Biochemist: A tyrosine sits among the lysines of one helix in our target, sirohydrochlorin cobaltochelatase from Candidatus Methanoliparales. The binder is an antibody Fv, with its heavy chain (HC) and light chain (LC) each numbered sequentially.

Target sequence: MDEDIGLLIVGHGSSLKYNKELVKSAASEFSEEFENVEVGFLNLQEPKIKDGIDKLLEKGVSKIVVFPLFLARGVHTLKDIPRELGLEDGESKGKIKFDGREVDIFYARPIENDKRLAEIALDRIKEAMP

Starting Fv: VH: QVQLQESGAEVMKPGASVKISCKATGYPFKYFDIEWMKQRPGGGLEYIGEIDHSSGQPYYNEKFKGKATFTADTSSNTAYMQLSSLTSEDSAVYYCARSSFGLDYWGQGTTLTVSS VL: DIELTQSPATLSVTPGDSVSLSCRASQSIEQVVHWYQQKSHEPPRLLIKYYQVLESGIPSRFSGSGSGTDFTLSINSVETEDFGMYFCGQDILYQSTFGGGTKLEIK

In silico complex, binder last:
């Protein structure tokens, strides 16, 4: 992968450790393909989204792909996260300045509809069945 | 293959400090935290605390606040626990373990003996 | 602190017997109970996570169940390699606690 690209995995955050562990576990998997992978949380937990961006910029990347680890579009993925990234309303990319450092942001869509999601869910349904 | 290698056994005098290391191999260290546990001879396991590698935030069993301090060095994939003001009550085996939906990998243990 | 109480303290059995080990939490732990095995002079080994999920490489004779504050580790047809200590643990809210353990020993 291009060493000039950083990946930021964004989670909602929770007072319980499980959301953070899930987001960090996903980041670990992606680190097999990307050299620079950081995590950030919208609420309740550190590091914040801006902290994750700062870490990526310290590594010298000029482009950041931001992936929201959410199941579906909602207020957080459509408004809150883009606002933290400095993106214009409705835009999924932009050239943004963070503390005087310039970076190209590329905002991915969440998981949404995919048959692999249903396959995972069926496994969980079977585990719960009598 | 995931492995946690702890530093070797320590014999210390009361009042001293000791730093135990836990070197991780076989996985991307910075994405998983290390928890520390104490086990006295014939006894159960006691959580000491951890440091969140992603935020730097420490978490302590209240019983060990002021006794234990945690650091991690992501460049060497090593977690550290320092125990201060040692007493005979600190004599035990100390384990590090990786936190990943339970404690899925454990170090071999570091035996600490505190005697005059 | 969330206390975990294990019973019995010792369980003496013959290989081939089936056994159940109990872990009771002092308050709800939202099914976040893990089971560990520790043999003499060895570190603990994770057997079961989230009260019922077998860790990779653990034989299917091990199973976990529970509800509310009561959790059980079951071993169907104990083998000689199963003798040792068994601990339950929980890690909700970054304040891990462990039960006192159950010693599984040969009769």
């Amino acid at each position: 992968m291009d060493e000039d690209i950083g990946l930021l995995i964004v989670g909602h955050g929770s007072s319980l450790k499980y959301n953070k562990e899930l987001v960090k576990s996903a980041a670990s998997e992606f680190s097999e393909e990307f050299e620079n992978v950081e995590v950030g949380f919208l609420n309740l937990q550190e590091p914040k989204i801006k902290d994750g961006i700062d870490k990526l910029l310290e590594k010298g990347v000029s482009k950041i792909v931001v992936f929201p680890l959410f199941l579906a579009r909602g207020v957080h993925t459509l408004k809150d996260i883009p606002r933290e990234l400095g993106l214009e309303d409705g835009e999924s990319k932009g050239k943004i300045k963070f503390d005087g450092r310039e970076v190209d942001i590329f905002y991915a869509r969440p998981i949404e509809n995919d048959k692999r999601l249903a396959e995972i869910a069926l496994d969980r349904i079977k585990e719960a069945m009598p | 293959q995931v492995q946690l290698q702890e530093s070797g056994a320590e014999v210390m005098k009361p009042g001293a400090s000791v730093k135990i290391s836990c070197k991780a191999t076989g996985y991307p260290f910075k994405y998983f935290d290390i928890e520390w546990m104490k086990q006295r001879p014939g006894g159960g396991l006691e959580y000491i605390g951890e440091i969140d590698h992603s935020s730097g935030q420490p978490y302590y069993n209240e019983k060990f606040k002021g006794k234990a301090t945690f650091t991690a060095d992501t460049s060497s994939n090593t977690a550290y626990m320092q125990l201060s003001s040692l007493t005979s009550e600190d004599s035990a085996v100390y384990y590090c373990a990786r936190s990943s939906f339970g404690l899925d990998y454990w170090g071999q243990g570091t035996t600490l003996t505190v005697s005059s | 602190d969330i206390e975990l109480t294990q019973s019995p303290a010792t369980l003496s059995v013959t290989p081939g017997d089936s056994v159940s080990l109990s872990c009771r939490a002092s308050q709800s732990i939202e099914q976040v109970v893990h089971w560990y095995q520790q043999k003499s002079h060895e570190p603990p080994r994770l057997l079961i996570k989230y009260y019922q999920v077998l860790e990779s490489g653990i034989p299917s004779r091990f199973s976990g169940s529970g509800s509310g504050t009561d959790f059980t580790l079951s071993i169907n047809s104990v083998e000689t390699e199963d003798f040792g200590m068994y601990f339950c643990g929980q890690d909700i809210l970054y304040q891990s606690t462990f039960g006192g353990g159950t010693k599984l020993e040969i009769k």

How do the two meet?

Structural biologist: That tyrosine, target Tyr18, lies against LC Val32 and Tyr50, while acidic HC residues pair with target Lys17, Lys20 and Lys24. Every structure and binding effect here is a computed estimate that experiments would have to confirm.

Biochemist: What happens with LC Tyr94Asp, in CDR-L3?

Structural biologist: The mutant is predicted to bind more tightly and becomes the incumbent. The tyrosine rests against target Lys17, whereas the aspartate only grazes it. Elsewhere, HC Phe101 gains contact with target Ser25. A negative charge plausibly suits this lysine-rich stretch better than an aromatic ring does.

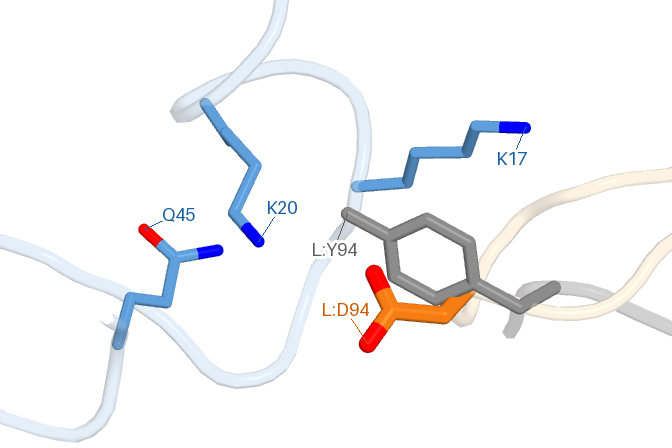
LC Tyr94Asp, with the old side chain in gray, the new one in orange, and target Lys17, Lys20 and Gln45 in blue. These views use one predicted model apiece and draw its polar contacts as dashes; the text goes by what most predictions agree on, which may be fewer bonds.

Biochemist: And HC Gly102Asn, in CDR-H3?

Structural biologist: It ranks far lower, so the glycine stays. Glycine just brushes target Glu21, and with asparagine the complex cannot be modelled reliably. The loop may need glycine's small size or backbone freedom, but there are no new contacts to settle that.

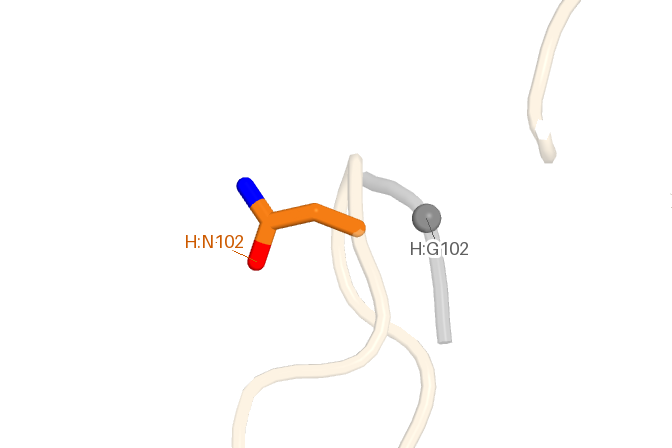
HC Gly102Asn, with no target residue near enough to be drawn.

Biochemist: How does LC Val32Leu fare in CDR-L1?

Structural biologist: Predicted binding is weaker, and we keep valine. In the incumbent, valine has no consistent target contact. Leucine reaches target Tyr18, which also gains a hydrogen bond from LC Asp91. However, LC Ile92 loses its backbone hydrogen bond with target Lys17, and HC Phe101 leaves target Ser25. The extra bulk may nudge neighbouring loops out of position.

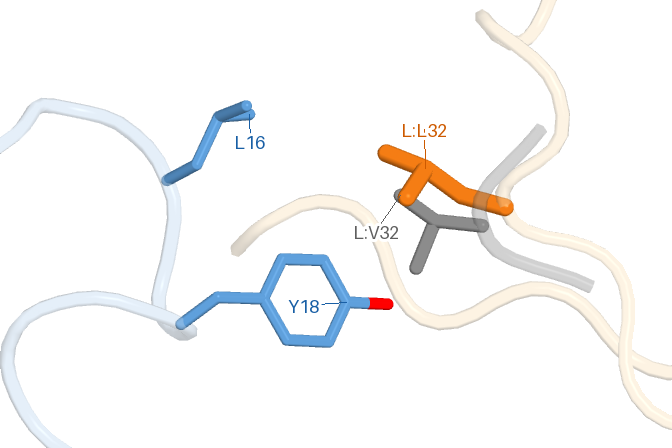
LC Val32Leu beside target Leu16 and Tyr18.

Biochemist: What about LC Leu93Tyr, in CDR-L3?

Structural biologist: This one ranks higher and takes over as the incumbent, with LC Asp94 retained. The leucine touches target Ser15, while tyrosine covers both Ser15 and Leu16. Its broad ring probably buries more of that target loop, including the nonpolar leucine side chain.

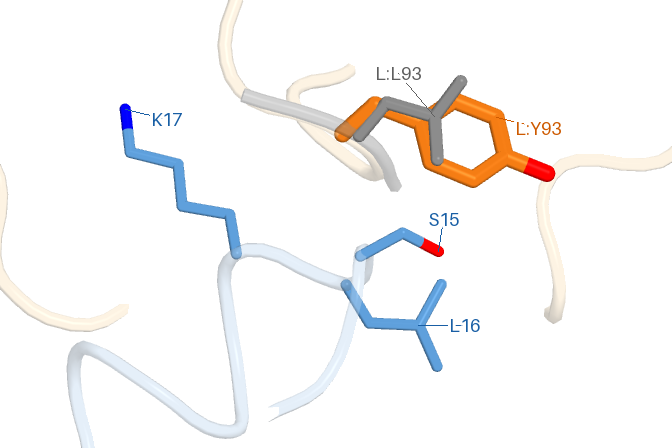
LC Leu93Tyr with target Ser15, Leu16 and Lys17.

Biochemist: In the same loop, what does LC Asp91Ile do?

Structural biologist: It is predicted to bind much worse and is dropped. The aspartate lies against target Lys17, though also near the like charge of target Glu21. Isoleucine keeps the lysine contact, while HC Asp52 gains packing against target Lys20 and LC Val32 against target Tyr18. But HC Phe101 loses that tyrosine, and the backbone bond from LC Ile92 to target Lys17 disappears. A carboxylate beside the lysine seems worth the nearby repulsion.

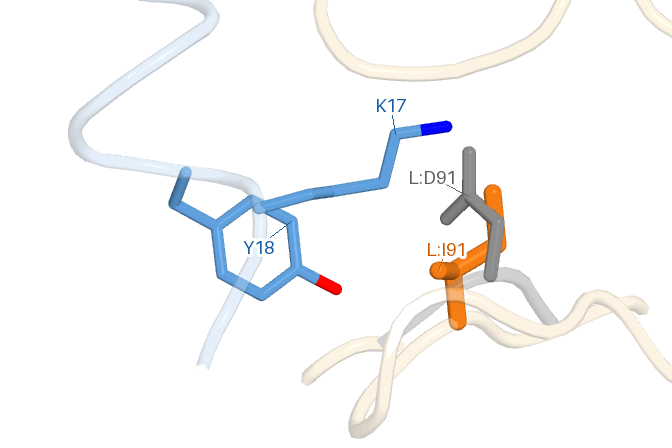
LC Asp91Ile near target Lys17 and Tyr18.

Biochemist: And LC Asp91Phe?

Structural biologist: That mutant also ranks far below the incumbent, so aspartate remains. The ring only skims target Lys17 and Tyr18. LC Val32 again meets the tyrosine as HC Phe101 loses it, and the same backbone bond breaks. Two differently shaped hydrophobic residues give a similar result, suggesting that this position needs the charge, the compact size, or both.

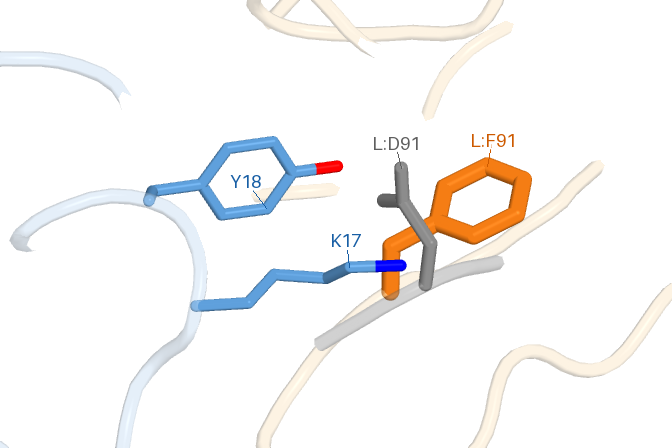
LC Asp91Phe alongside target Lys17 and Tyr18.

Biochemist: What comes of LC Ile92Met, next door?

Structural biologist: Predicted binding is essentially unchanged, and isoleucine stays. Both residues lean on target Leu16 and make the backbone hydrogen bond with target Lys17. That bond uses no side-chain atoms, and either nonpolar side chain can apparently cover the leucine.

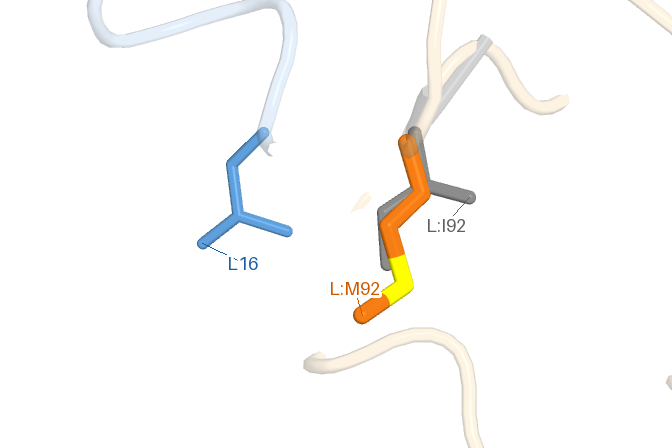
LC Ile92Met next to target Leu16.

Biochemist: Over in CDR-H1, how does HC Tyr31Trp compare?

Structural biologist: It ranks about level, so we keep tyrosine. Tyrosine lies across target Ala27, Ser28, Ser31 and Val37, and hydrogen-bonds to the Val37 backbone. Tryptophan spreads onto target Lys24, Glu38 and Val39, and hydrogen-bonds to target Ser31 instead. Target Lys17 also switches its salt bridge from HC Glu50 to LC Asp91. The wider coverage may simply offset the lost backbone bond.

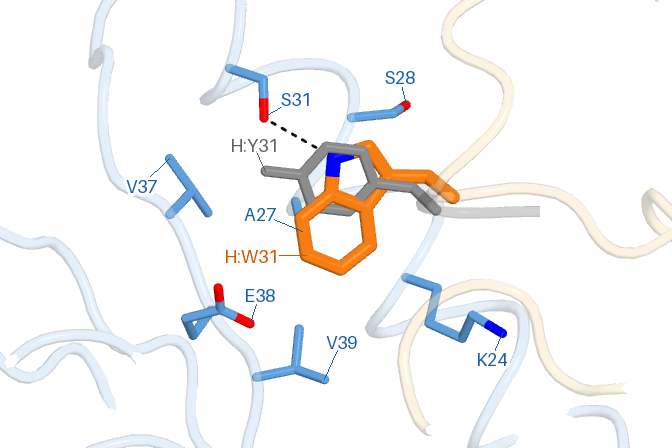
HC Tyr31Trp among target Lys24, Ala27, Ser28, Ser31, Val37, Glu38 and Val39.

Biochemist: What is the outcome for HC Ser99Glu, in CDR-H3?

Structural biologist: The mutant is predicted to bind more weakly and is set aside. Serine hydrogen-bonds to both target Lys17 and Glu21. Glutamate presses against the pair without those bonds and puts a negative charge beside Glu21. A small neutral hydroxyl seems better suited to serving two opposite charges.

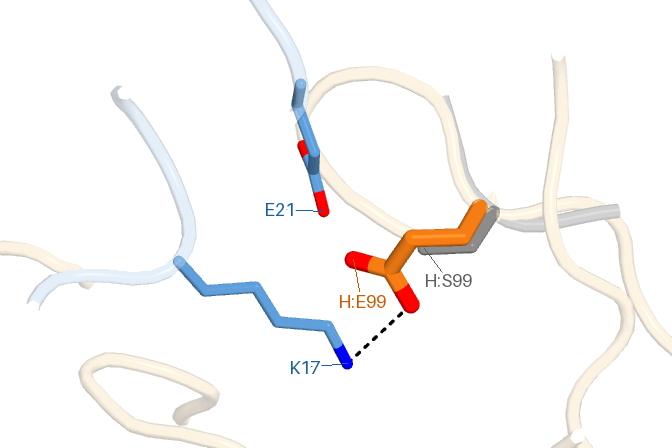
HC Ser99Glu with target Lys17 and Glu21.

Biochemist: And HC Asp33Tyr, in CDR-H1?

Structural biologist: It ranks lower, leaving the incumbent in place. Aspartate forms a salt bridge with target Lys24. Tyrosine gives that up to lie along target Lys20 and hydrogen-bond to it, which evidently does not repay the lost charge pair.

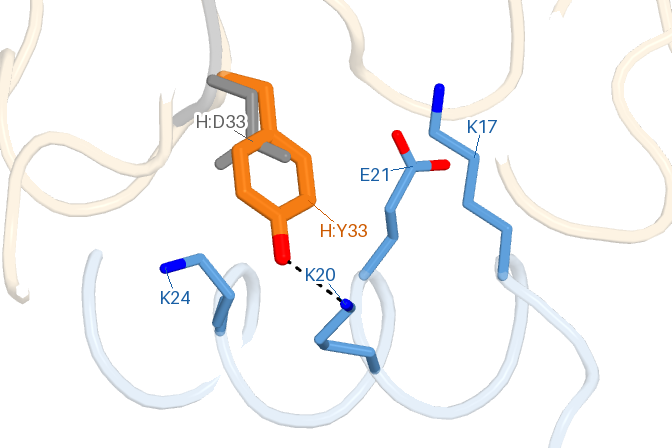
HC Asp33Tyr near target Lys17, Lys20, Glu21 and Lys24.

Biochemist: What does HC Ser54Leu do in CDR-H2?

Structural biologist: It is predicted to bind better, and joins LC Asp94 and Tyr93 in a new incumbent. Like serine, leucine contacts target Lys24 and makes a backbone hydrogen bond to target Lys55, but it also reaches target Val39 and Pro47. Covering that nonpolar patch is the likely benefit. Target Lys17 again trades HC Glu50 for LC Asp91, though the same trade comes with no net gain in HC Tyr31Trp.

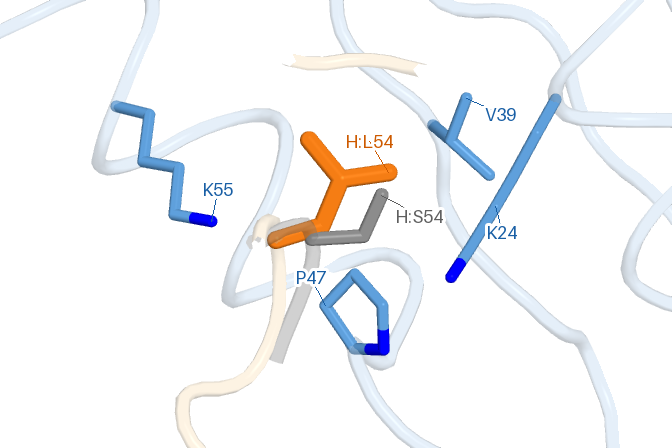
HC Ser54Leu with target Lys24, Val39, Pro47 and Lys55.

Biochemist: Back in CDR-L3, what about LC Ile92Leu?

Structural biologist: The ranking hardly moves, and the swap is not kept. Contact with target Leu16 and the backbone bond with target Lys17 both persist. HC Lys30 adds a hydrogen bond to the backbone of target Val37, without evident benefit. As with methionine, the exact shape of the nonpolar side chain seems to matter little.

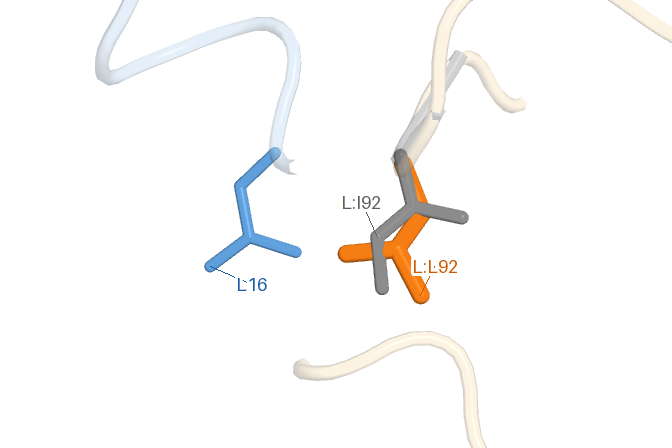
LC Ile92Leu beside target Leu16.

Biochemist: How does LC Tyr93Ser turn out?

Structural biologist: Binding is predicted to be much weaker, so tyrosine stays. Its ring covers target Leu16, whereas serine makes no lasting contact. LC Asp91 is no longer close to target Glu21, but HC Phe101 loses target Ser25 and LC Tyr50 loses target Tyr18. With tyrosine above leucine and serine far below tyrosine, bulk here appears to help seat the wider interface.

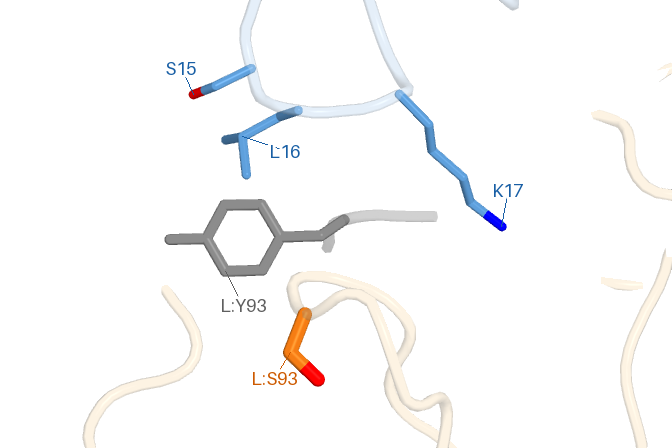
LC Tyr93Ser with target Ser15, Leu16 and Lys17.

Biochemist: And HC Tyr31Thr, in CDR-H1?

Structural biologist: It ranks far lower and is discarded. Tyrosine spans target Ala27, Ser28 and Ser31 and bonds to the backbone of target Val37, while the threonine mutant yields no trustworthy binding arrangement. Since tryptophan is tolerated, a large ring probably provides reach and coverage that threonine cannot.

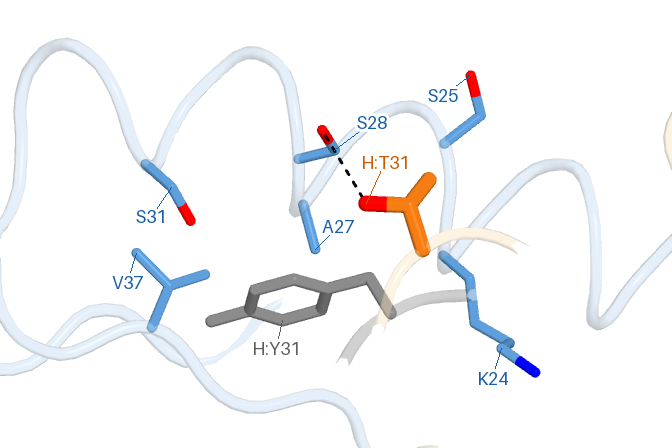
HC Tyr31Thr near target Lys24, Ser25, Ala27, Ser28, Ser31 and Val37.

Biochemist: Which design comes out best overall?

Structural biologist: The one carrying LC Tyr94Asp + LC Leu93Tyr + HC Ser54Leu. It is predicted to bind far better than the starting Fv, and its interface is modelled with confidence.

Final Fv: VH: QVQLQESGAEVMKPGASVKISCKATGYPFKYFDIEWMKQRPGGGLEYIGEIDHLSGQPYYNEKFKGKATFTADTSSNTAYMQLSSLTSEDSAVYYCARSSFGLDYWGQGTTLTVSS VL: DIELTQSPATLSVTPGDSVSLSCRASQSIEQVVHWYQQKSHEPPRLLIKYYQVLESGIPSRFSGSGSGTDFTLSINSVETEDFGMYFCGQDIYDQSTFGGGTKLEIK

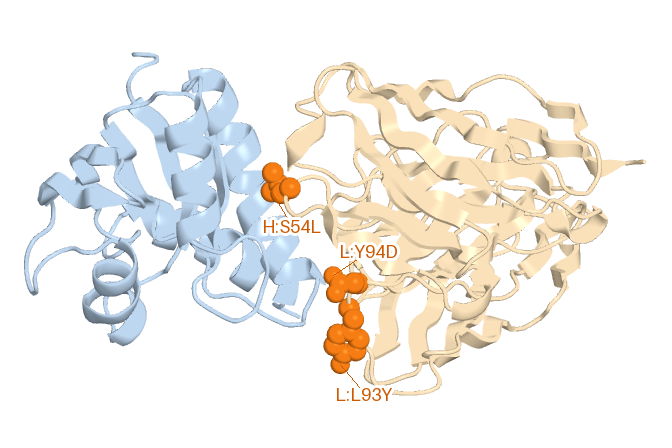
The final complex, with the target in pale blue, the binder in pale orange, and side chains that differ from the start as orange spheres.

Biochemist: So what does this target want from a binder?

Structural biologist: The predictions favor acidic residues facing its lysines. In the final model, HC Asp33 and Asp52 pair with target Lys24, HC Asp52 and LC Asp94 with target Lys20, and HC Glu35 and LC Asp91 with target Lys17. Beside target Glu21, a neutral serine is preferred at HC 99.

Around those charges, they favor a large aromatic at HC 31, leucine at HC 54 against target Val39 and Pro47, and tyrosine at LC 93 over target Leu16. Isoleucine, leucine and methionine serve about equally at LC 92, whose backbone bonds to target Lys17. HC Phe101 lies along the target helix from Tyr18 to Ser25, though no swap tests it.

They argue against replacing the acids at LC 91 or HC 33 with bulky uncharged residues, adding an acid at HC 99, shrinking HC 31 or LC 93, and enlarging HC Gly102 or LC Val32. New contacts seem to help most when the existing salt bridges and backbone hydrogen bonds survive.